# Nanobody variants against a Paraburkholderia Hpt domain

The nanobody covers a largely helical face of an Hpt domain protein from Paraburkholderia, where nonpolar side chains lie among histidines and charged residues.

Target sequence: MKPVGATKQAGFAGDPHLLQQKALELAGGDHVTARRLLEMIAQTDRTALAALRDSFRTASWDGVGSAAHRIAGSARMLECHEVFALLTRLEAAARGRDIVLATALLPHVADALGELGASIGKALTSTD

Starting nanobody: EVQLVESGGGVVQPGGSLRLSCAASGRTIRILANYWYRQAAGIERELIASITSKGSTFYVDSVKGRFTISRDNSENTMYLQMNSLRAEDTGLYYCASFNTSSSRFYEAYDDWGQGTLVTVSS

This is the structural model for those sequences.
């Protein structure tokens, strides 16, 4: 039997400490650059989510795919595995014109990005 | 992996109700989303409802207002309350989960139940 919770920290999207650590690695150890990277990713994700919602409203499935691709890229950079999995699935559904699945995925994606955004916010307000 | 077991199917008159259950089990369960699908004879399996771990829901138009998906997080059980059943609701109902591997970056997969039969007929 595997212990519950002890080995899952790295795989959960939204851990502020892991986000800080990953941003610092991407920034080559420069704390100012790491902070700016997190701010940029948070803004990019907000913009892409708005574009995603707009693309659903206008039935632009190419737009859905493109917005999902951008968010998946941000999630990959931060190693947010669950966000990456959801957005990659949404991208594939949009590209394959599985409209019902794509539409069903939107609330899941919104929940996941809300959590990621909150965790980035916590990471940015941390003094450590 | 996650094992899913549906129950609650049966025979019911038009206008009747049924409640389907989907119990999930496994040593480590990392479920991103839960779904109900149905399959009528000669038709591809169709998604009809979904729910997130936070309770956000989606329904296709043909069941909206009649079916309610819900989830008991303490027991890893998902439900589908089906009211005002119609003959066209007859079919095999599957629960599904979309999962990630806790040990593999980028790996995601679906698990499916065996299905439970719902028959709506006079």
């Amino acid at each position: 039997m595997k212990p519950v919770g002890a080995t899952k920290q790295a795989g959960f999207a939204g851990d502020p400490h892991l986000l800080q650590q990953k941003a610092l690695e991407l920034a080559g150890g420069d704390h100012v650059t790491a902070r700016r990277l997190l701010e940029m990713i948070a803004q990019t994700d907000r913009t892409a989510l708005a574009a995603l919602r707009d693309s659903f409203r206008t039935a632009s499935w190419d737009g859905v795919g493109s917005a999902a691709h951008r968010i998946a890229g941000s999630a990959r950079m931060l190693e947010c595995h669950e966000v990456f999995a959801l957005l990659t699935r949404l991208e594939a559904a949009a590209r394959g014109r599985d409209i019902v699945l794509a539409t069903a995925l939107l609330p899941h994606v919104a929940d996941a990005l809300g959590e990621l955004g909150a965790s980035i916010g916590k990471a940015l307000t941390s003094t450590d | 992996e996650v094992q899913l077991v549906e129950s609650g199917g049966g025979v019911v008159q038009p206008g009747g109700s049924l409640r389907l259950s989907c119990a999930a089990s496994g040593r480590t369960i990392r479920i991103l989303a839960n779904y109900w699908y149905r399959q009528a004879a000669g038709i591809e399996r169709e998604l009809i409802a979904s729910i997130t771990s936070k309770g956000s829901t989606f329904y296709v138009d043909s069941v909206k207002g009649r079916f309610t998906i819900s989830r008991d997080n303490s027991e890893n059980t998902m439900y589908l309350q089906m009211n005002s059943l119609r003959a066209e609701d007859t079919g095999l109902y599957y629960c599904a989960s979309f999962n990630t591997s806790s040990s593999r970056f980028y790996e995601a997969y679906d698990d499916w139940g065996q299905g439970t039969l719902v028959t709506v007929s006079s």

On the target, A85, L86, V100 and A104 offer nonpolar surface, while E82, R89, H108, D111 and E115 offer polar partners. Numbering is sequential along each chain and follows no antibody scheme. All structures and binding effects here are computed, not measured. Each variant is a mutated copy of the template, the best nanobody so far, and is compared with it.

## T28→R, L32→S, F98→P and D110→Y

Q: What happens when T28→R and L32→S in CDR1 join F98→P and D110→Y in CDR3?

A: The result is a large predicted loss, with no reliable placement on the target. In the template, binder L32 rests against target E82 and L86, F98 covers target A85, L86 and R89, and binder D110 forms a salt bridge with that arginine. Binder T28 only grazes the target. Losing nonpolar bulk and a charge pair could explain the result, but no single mutation can be blamed.

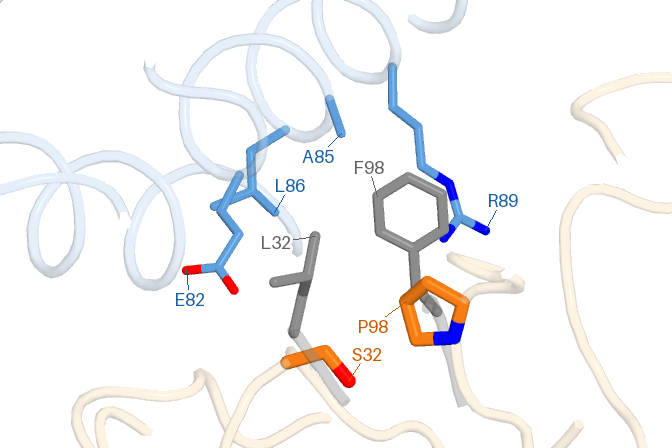
L32→S and F98→P are laid onto the template's pose near target E82, L86 and R89, with old side chains gray, new ones orange and target residues blue. The close-ups each come from a single predicted structure, whose polar contacts are dashed; a bond that most other predictions lack is treated as absent in the text.

## F58→S

Q: How does F58→S in CDR2 fare?

A: It comes out far behind in the prediction. The phenylalanine lies against target V100, T103 and A104, whereas the serine variant has no dependable pose. A small polar side chain probably cannot cover this mostly nonpolar patch.

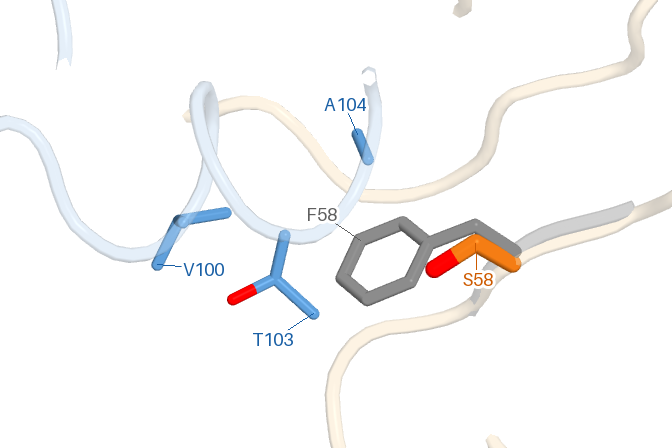
F58→S is laid onto the template's pose beside target V100, T103 and A104.

## R27→F, K54→D, F58→K and F105→P

Q: What do R27→F, K54→D, F58→K and F105→P do across the three CDRs?

A: They bring a large predicted loss and an uncertain pose. Binder K54 pairs with target E115 and lies against target D111, acids that would be expected to repel aspartate. The variant also gives up the peripheral R27, the F58 ring and binder F105's packing against target R76, E79 and H81.

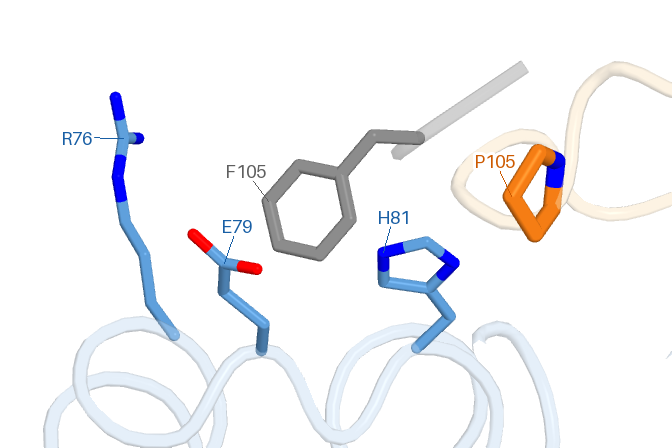
F105→P is overlaid on the template's pose near target R76, E79 and H81.

## R27→F

Q: What about R27→F alone in CDR1?

A: This variant also falls far behind in the prediction. The arginine merely brushes target M1, yet the phenylalanine variant cannot be placed with confidence. The contacts do not explain the loss.

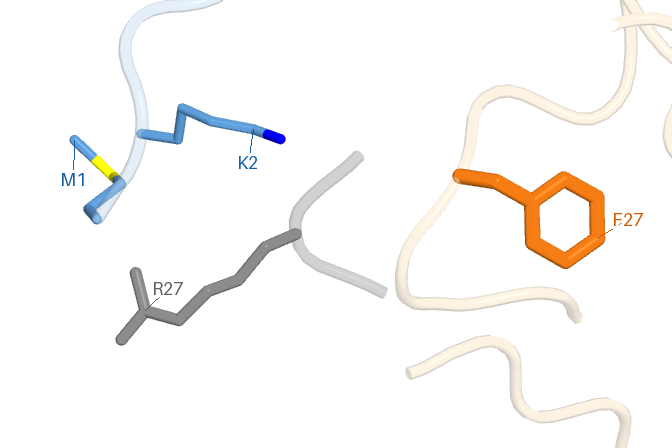
R27→F is laid onto the template's pose beside target M1 and K2.

## A33→N, S50→I, F58→N and F105→N

Q: How do the CDR mutations A33→N, S50→I, F58→N and F105→N fare together?

A: The predicted loss is large, and no clear pose emerges. Binder A33 sits against target H108, and binder S50 skims A104 and H108, so bigger side chains may crowd that spot. Polar asparagines also replace two contacting rings, leaving the cause unresolved.

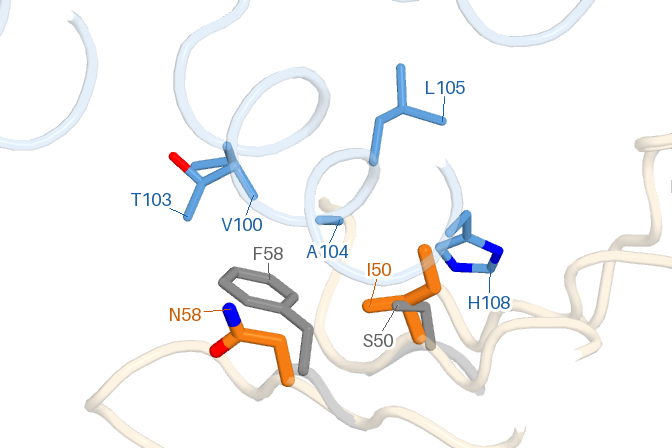
F58→N and S50→I are overlaid on the template's pose near target V100, A104 and H108.

## Y35→L

Q: Where does Y35→L in CDR1 leave the design?

A: It ends up far behind in the prediction, without a trustworthy pose. The tyrosine makes only light contact with target R89, L101, L105 and H108. Its aromatic ring may fill space or support neighbouring binder residues in a way that branched leucine cannot.

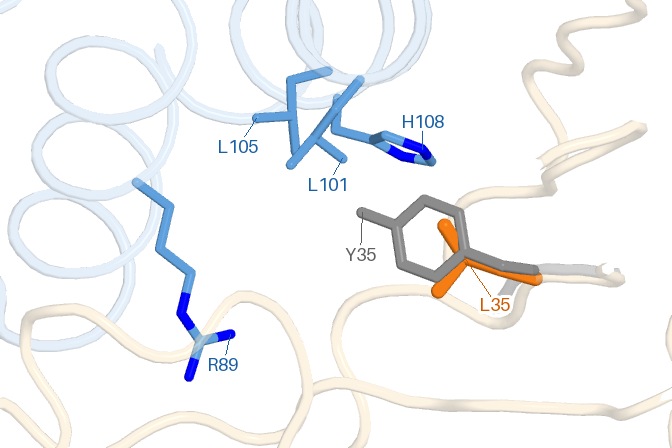
Y35→L is shown with target R89, L101, L105 and H108.

## T100→I

Q: What follows from T100→I in CDR3?

A: A predicted gain follows, and this variant becomes the template. Threonine only grazes target E82 and A85, whereas isoleucine settles against H81 and E82, probably covering the histidine ring and the glutamate's carbon chain. The pose shifts: binder Y106 now meets target H81, while binder F105 leaves R76, E79 and H81.

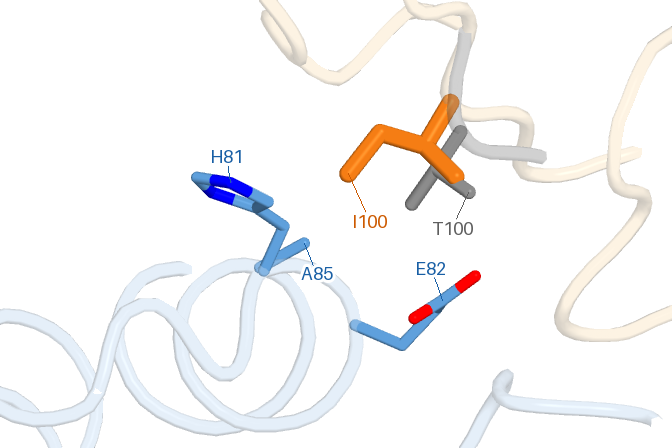
T100→I is shown beside target H81, E82 and A85.

## S56→H, F58→I, F98→L and Y106→A

Q: What if S56→H and F58→I in CDR2 accompany F98→L and Y106→A in CDR3?

A: The variant comes out far behind in the prediction and lacks a reliable pose. It replaces the serine that hydrogen-bonds to target D111, along with three aromatic side chains. Their smaller substitutes may cover too little of the target around V100, L86 and H81.

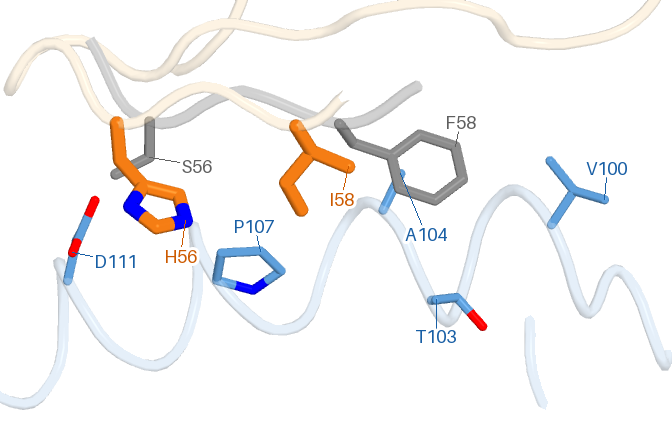
F58→I and S56→H are shown near target V100, A104, P107 and D111.

## I51→L

Q: How does I51→L in CDR2 compare?

A: It gives a predicted loss. Both isomers just brush target H108, so direct contacts offer no explanation, although the pose shifts.

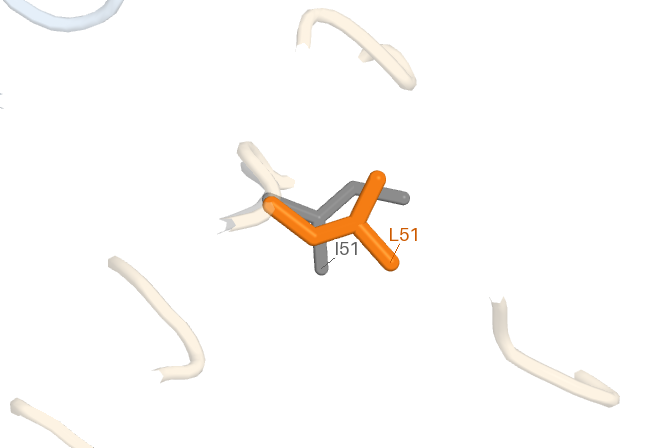
I51→L is shown with no target residue close enough to draw.

## L32→F

Q: What does L32→F do in CDR1?

A: It causes a large predicted loss and leaves the pose uncertain. Leucine rests on target E82 in this template, and a larger, rigid ring may not fit the same space.

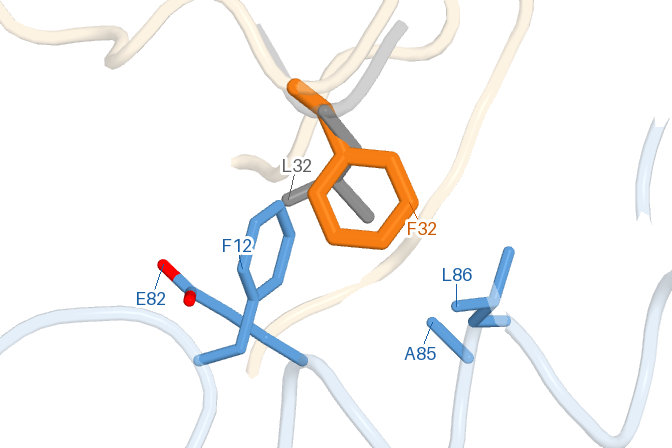
L32→F is shown among target F12, E82, A85 and L86.

## N34→M

Q: Where does N34→M in CDR1 land?

A: It lands far behind in the prediction, with no dependable placement. The asparagine has no consistent contact with the target, so any explanation is probably indirect.

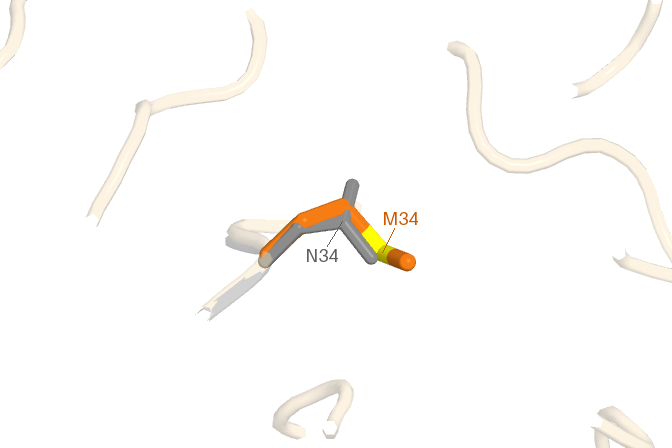
N34→M is laid onto the template's pose, with no target residue near enough to draw.

## T52→I, S53→N, K54→D and F58→R

Q: What comes of T52→I, S53→N, K54→D and F58→R, all in CDR2?

A: They produce a large predicted loss and no clear pose. In the template, binder T52 meets target H108, binder S53 grazes Q9 and F12, and binder K54 pairs with E115. Placing an acid near E115 and a charge over the target's V100 patch could both contribute.

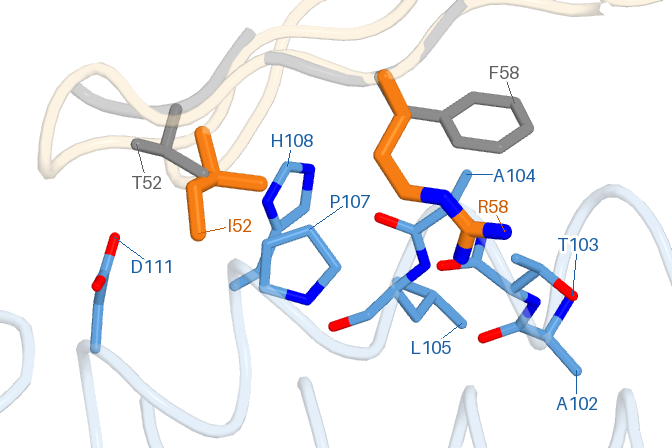
F58→R and T52→I are overlaid on the template's pose near target T103, A104, H108 and D111.

## R30→K and S56→I

Q: How do R30→K in CDR1 and S56→I in CDR2 fare?

A: The pair comes out ahead in the prediction and is carried forward. Lysine keeps the salt bridge to target E82 but loses arginine's packing against Q9 and E82. Isoleucine trades a hydrogen bond to target D111 for packing against P107 and D111. The pose also shifts, bringing binder I31 and N76 onto target V4. Added nonpolar contact may help, but neither mutation is tested alone.

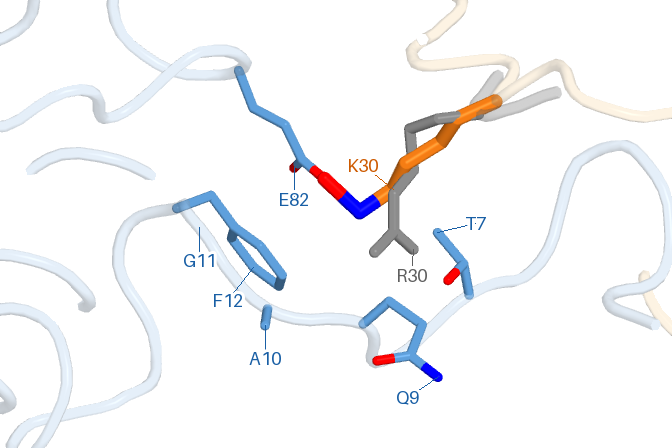
R30→K is shown near target Q9, F12 and E82.

## I29→S, N34→M, Y35→F and I56→S

Q: What happens with I29→S, N34→M and Y35→F in CDR1, plus the reversal I56→S?

A: They yield a predicted gain, and all four enter the template. Binder F35 keeps the ring, drops the hydroxyl and reaches target L105 as well as L101, plausibly a better match for two leucines. Binder M34 grazes target H108, while the two serines give up the isoleucines' packing against target V4, P107 and D111.

In the shifted pose, binder L32 gains target F12 and L86, and binder A33 gains H108. The K30 salt bridge and the other contacts with target V4 disappear. No mutation can take sole credit, but N34→M, a large predicted loss alone, is tolerated in this setting.

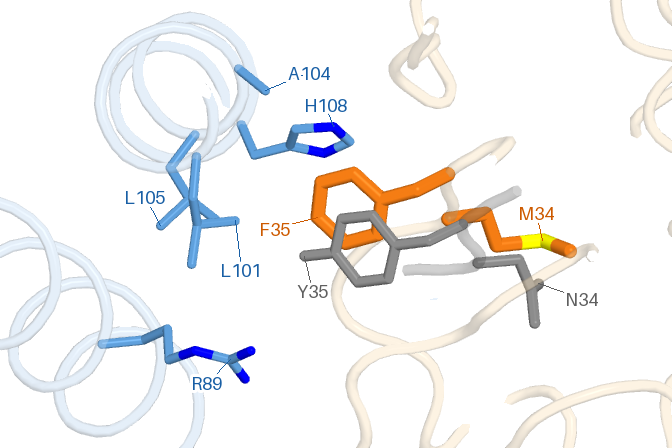
Y35→F and N34→M are shown near target L101, L105 and H108.

## Y106→R

Q: What is the effect of Y106→R in CDR3?

A: The prediction is about level, so the template keeps tyrosine. Either side chain lies against target H81, suggesting that this contact does not require an aromatic ring.

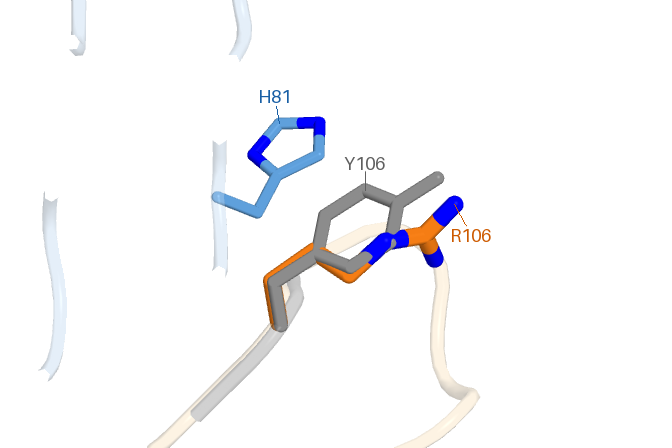
Y106→R is shown beside target H81.

## S29→G, T52→I, F98→L and Y106→R

Q: How do S29→G, T52→I, F98→L and Y106→R combine across the CDRs?

A: They fall far behind in the prediction. Binder I52 touches target F12 and H108 but loses threonine's packing against P107 and D111 and its hydrogen bond to D111. Binder L98 retains target R89 but loses A85 and L86. These are plausible causes, though neither is isolated. Glycine gives up only a faint contact, binder R106 adds target Q9, and new hydrogen bonds from binder S56 to target H108 and D111 do not compensate.

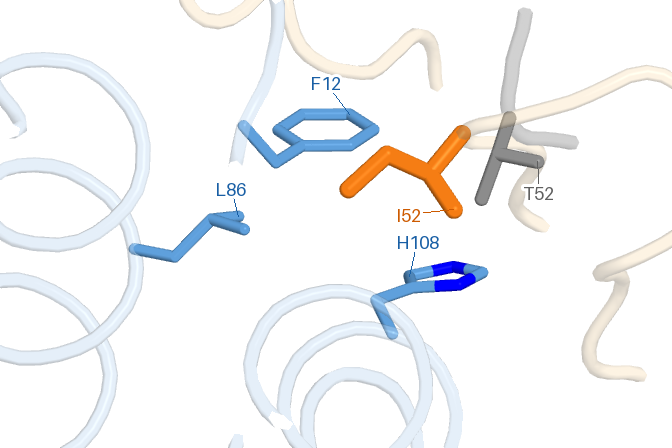
T52→I is shown near target F12, L86 and H108, with the template laid onto the variant's pose.

## What the target wants from a binder

The best design, far ahead of the start in the prediction, carries I29→S, R30→K, N34→M, Y35→F and T100→I, with serine restored at 56.

Final nanobody: EVQLVESGGGVVQPGGSLRLSCAASGRTSKILAMFWYRQAAGIERELIASITSKGSTFYVDSVKGRFTISRDNSENTMYLQMNSLRAEDTGLYYCASFNISSSRFYEAYDDWGQGTLVTVSS

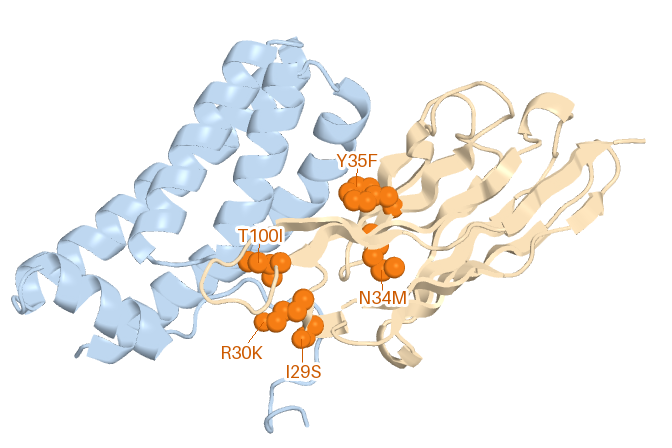
The final complex shows the target in pale blue and the binder in pale orange, with side chains that differ from the start as orange spheres.

The predictions favor aromatic rings over the target's nonpolar patches: binder F58 on V100, T103 and A104, binder F35 on L101 and L105, and binder F98 on A85, L86 and R89. They also favor the aliphatic binder residues L32 and I100 near target E82, and a small A33 against target H108. Polar partners complete the modelled interface, with binder S50 and T52 hydrogen-bonding to target H108 and D111, and binder D110 pairing with target R89. Binder position 106 accepts tyrosine or arginine.

The predictions disfavor removing the ring at binder position 35 or 58, adding one at 27 or 32, and placing leucine at 51. An acid at 54 also looks unsuitable, though it appears only alongside other mutations, and methionine at 34 depends on its setting.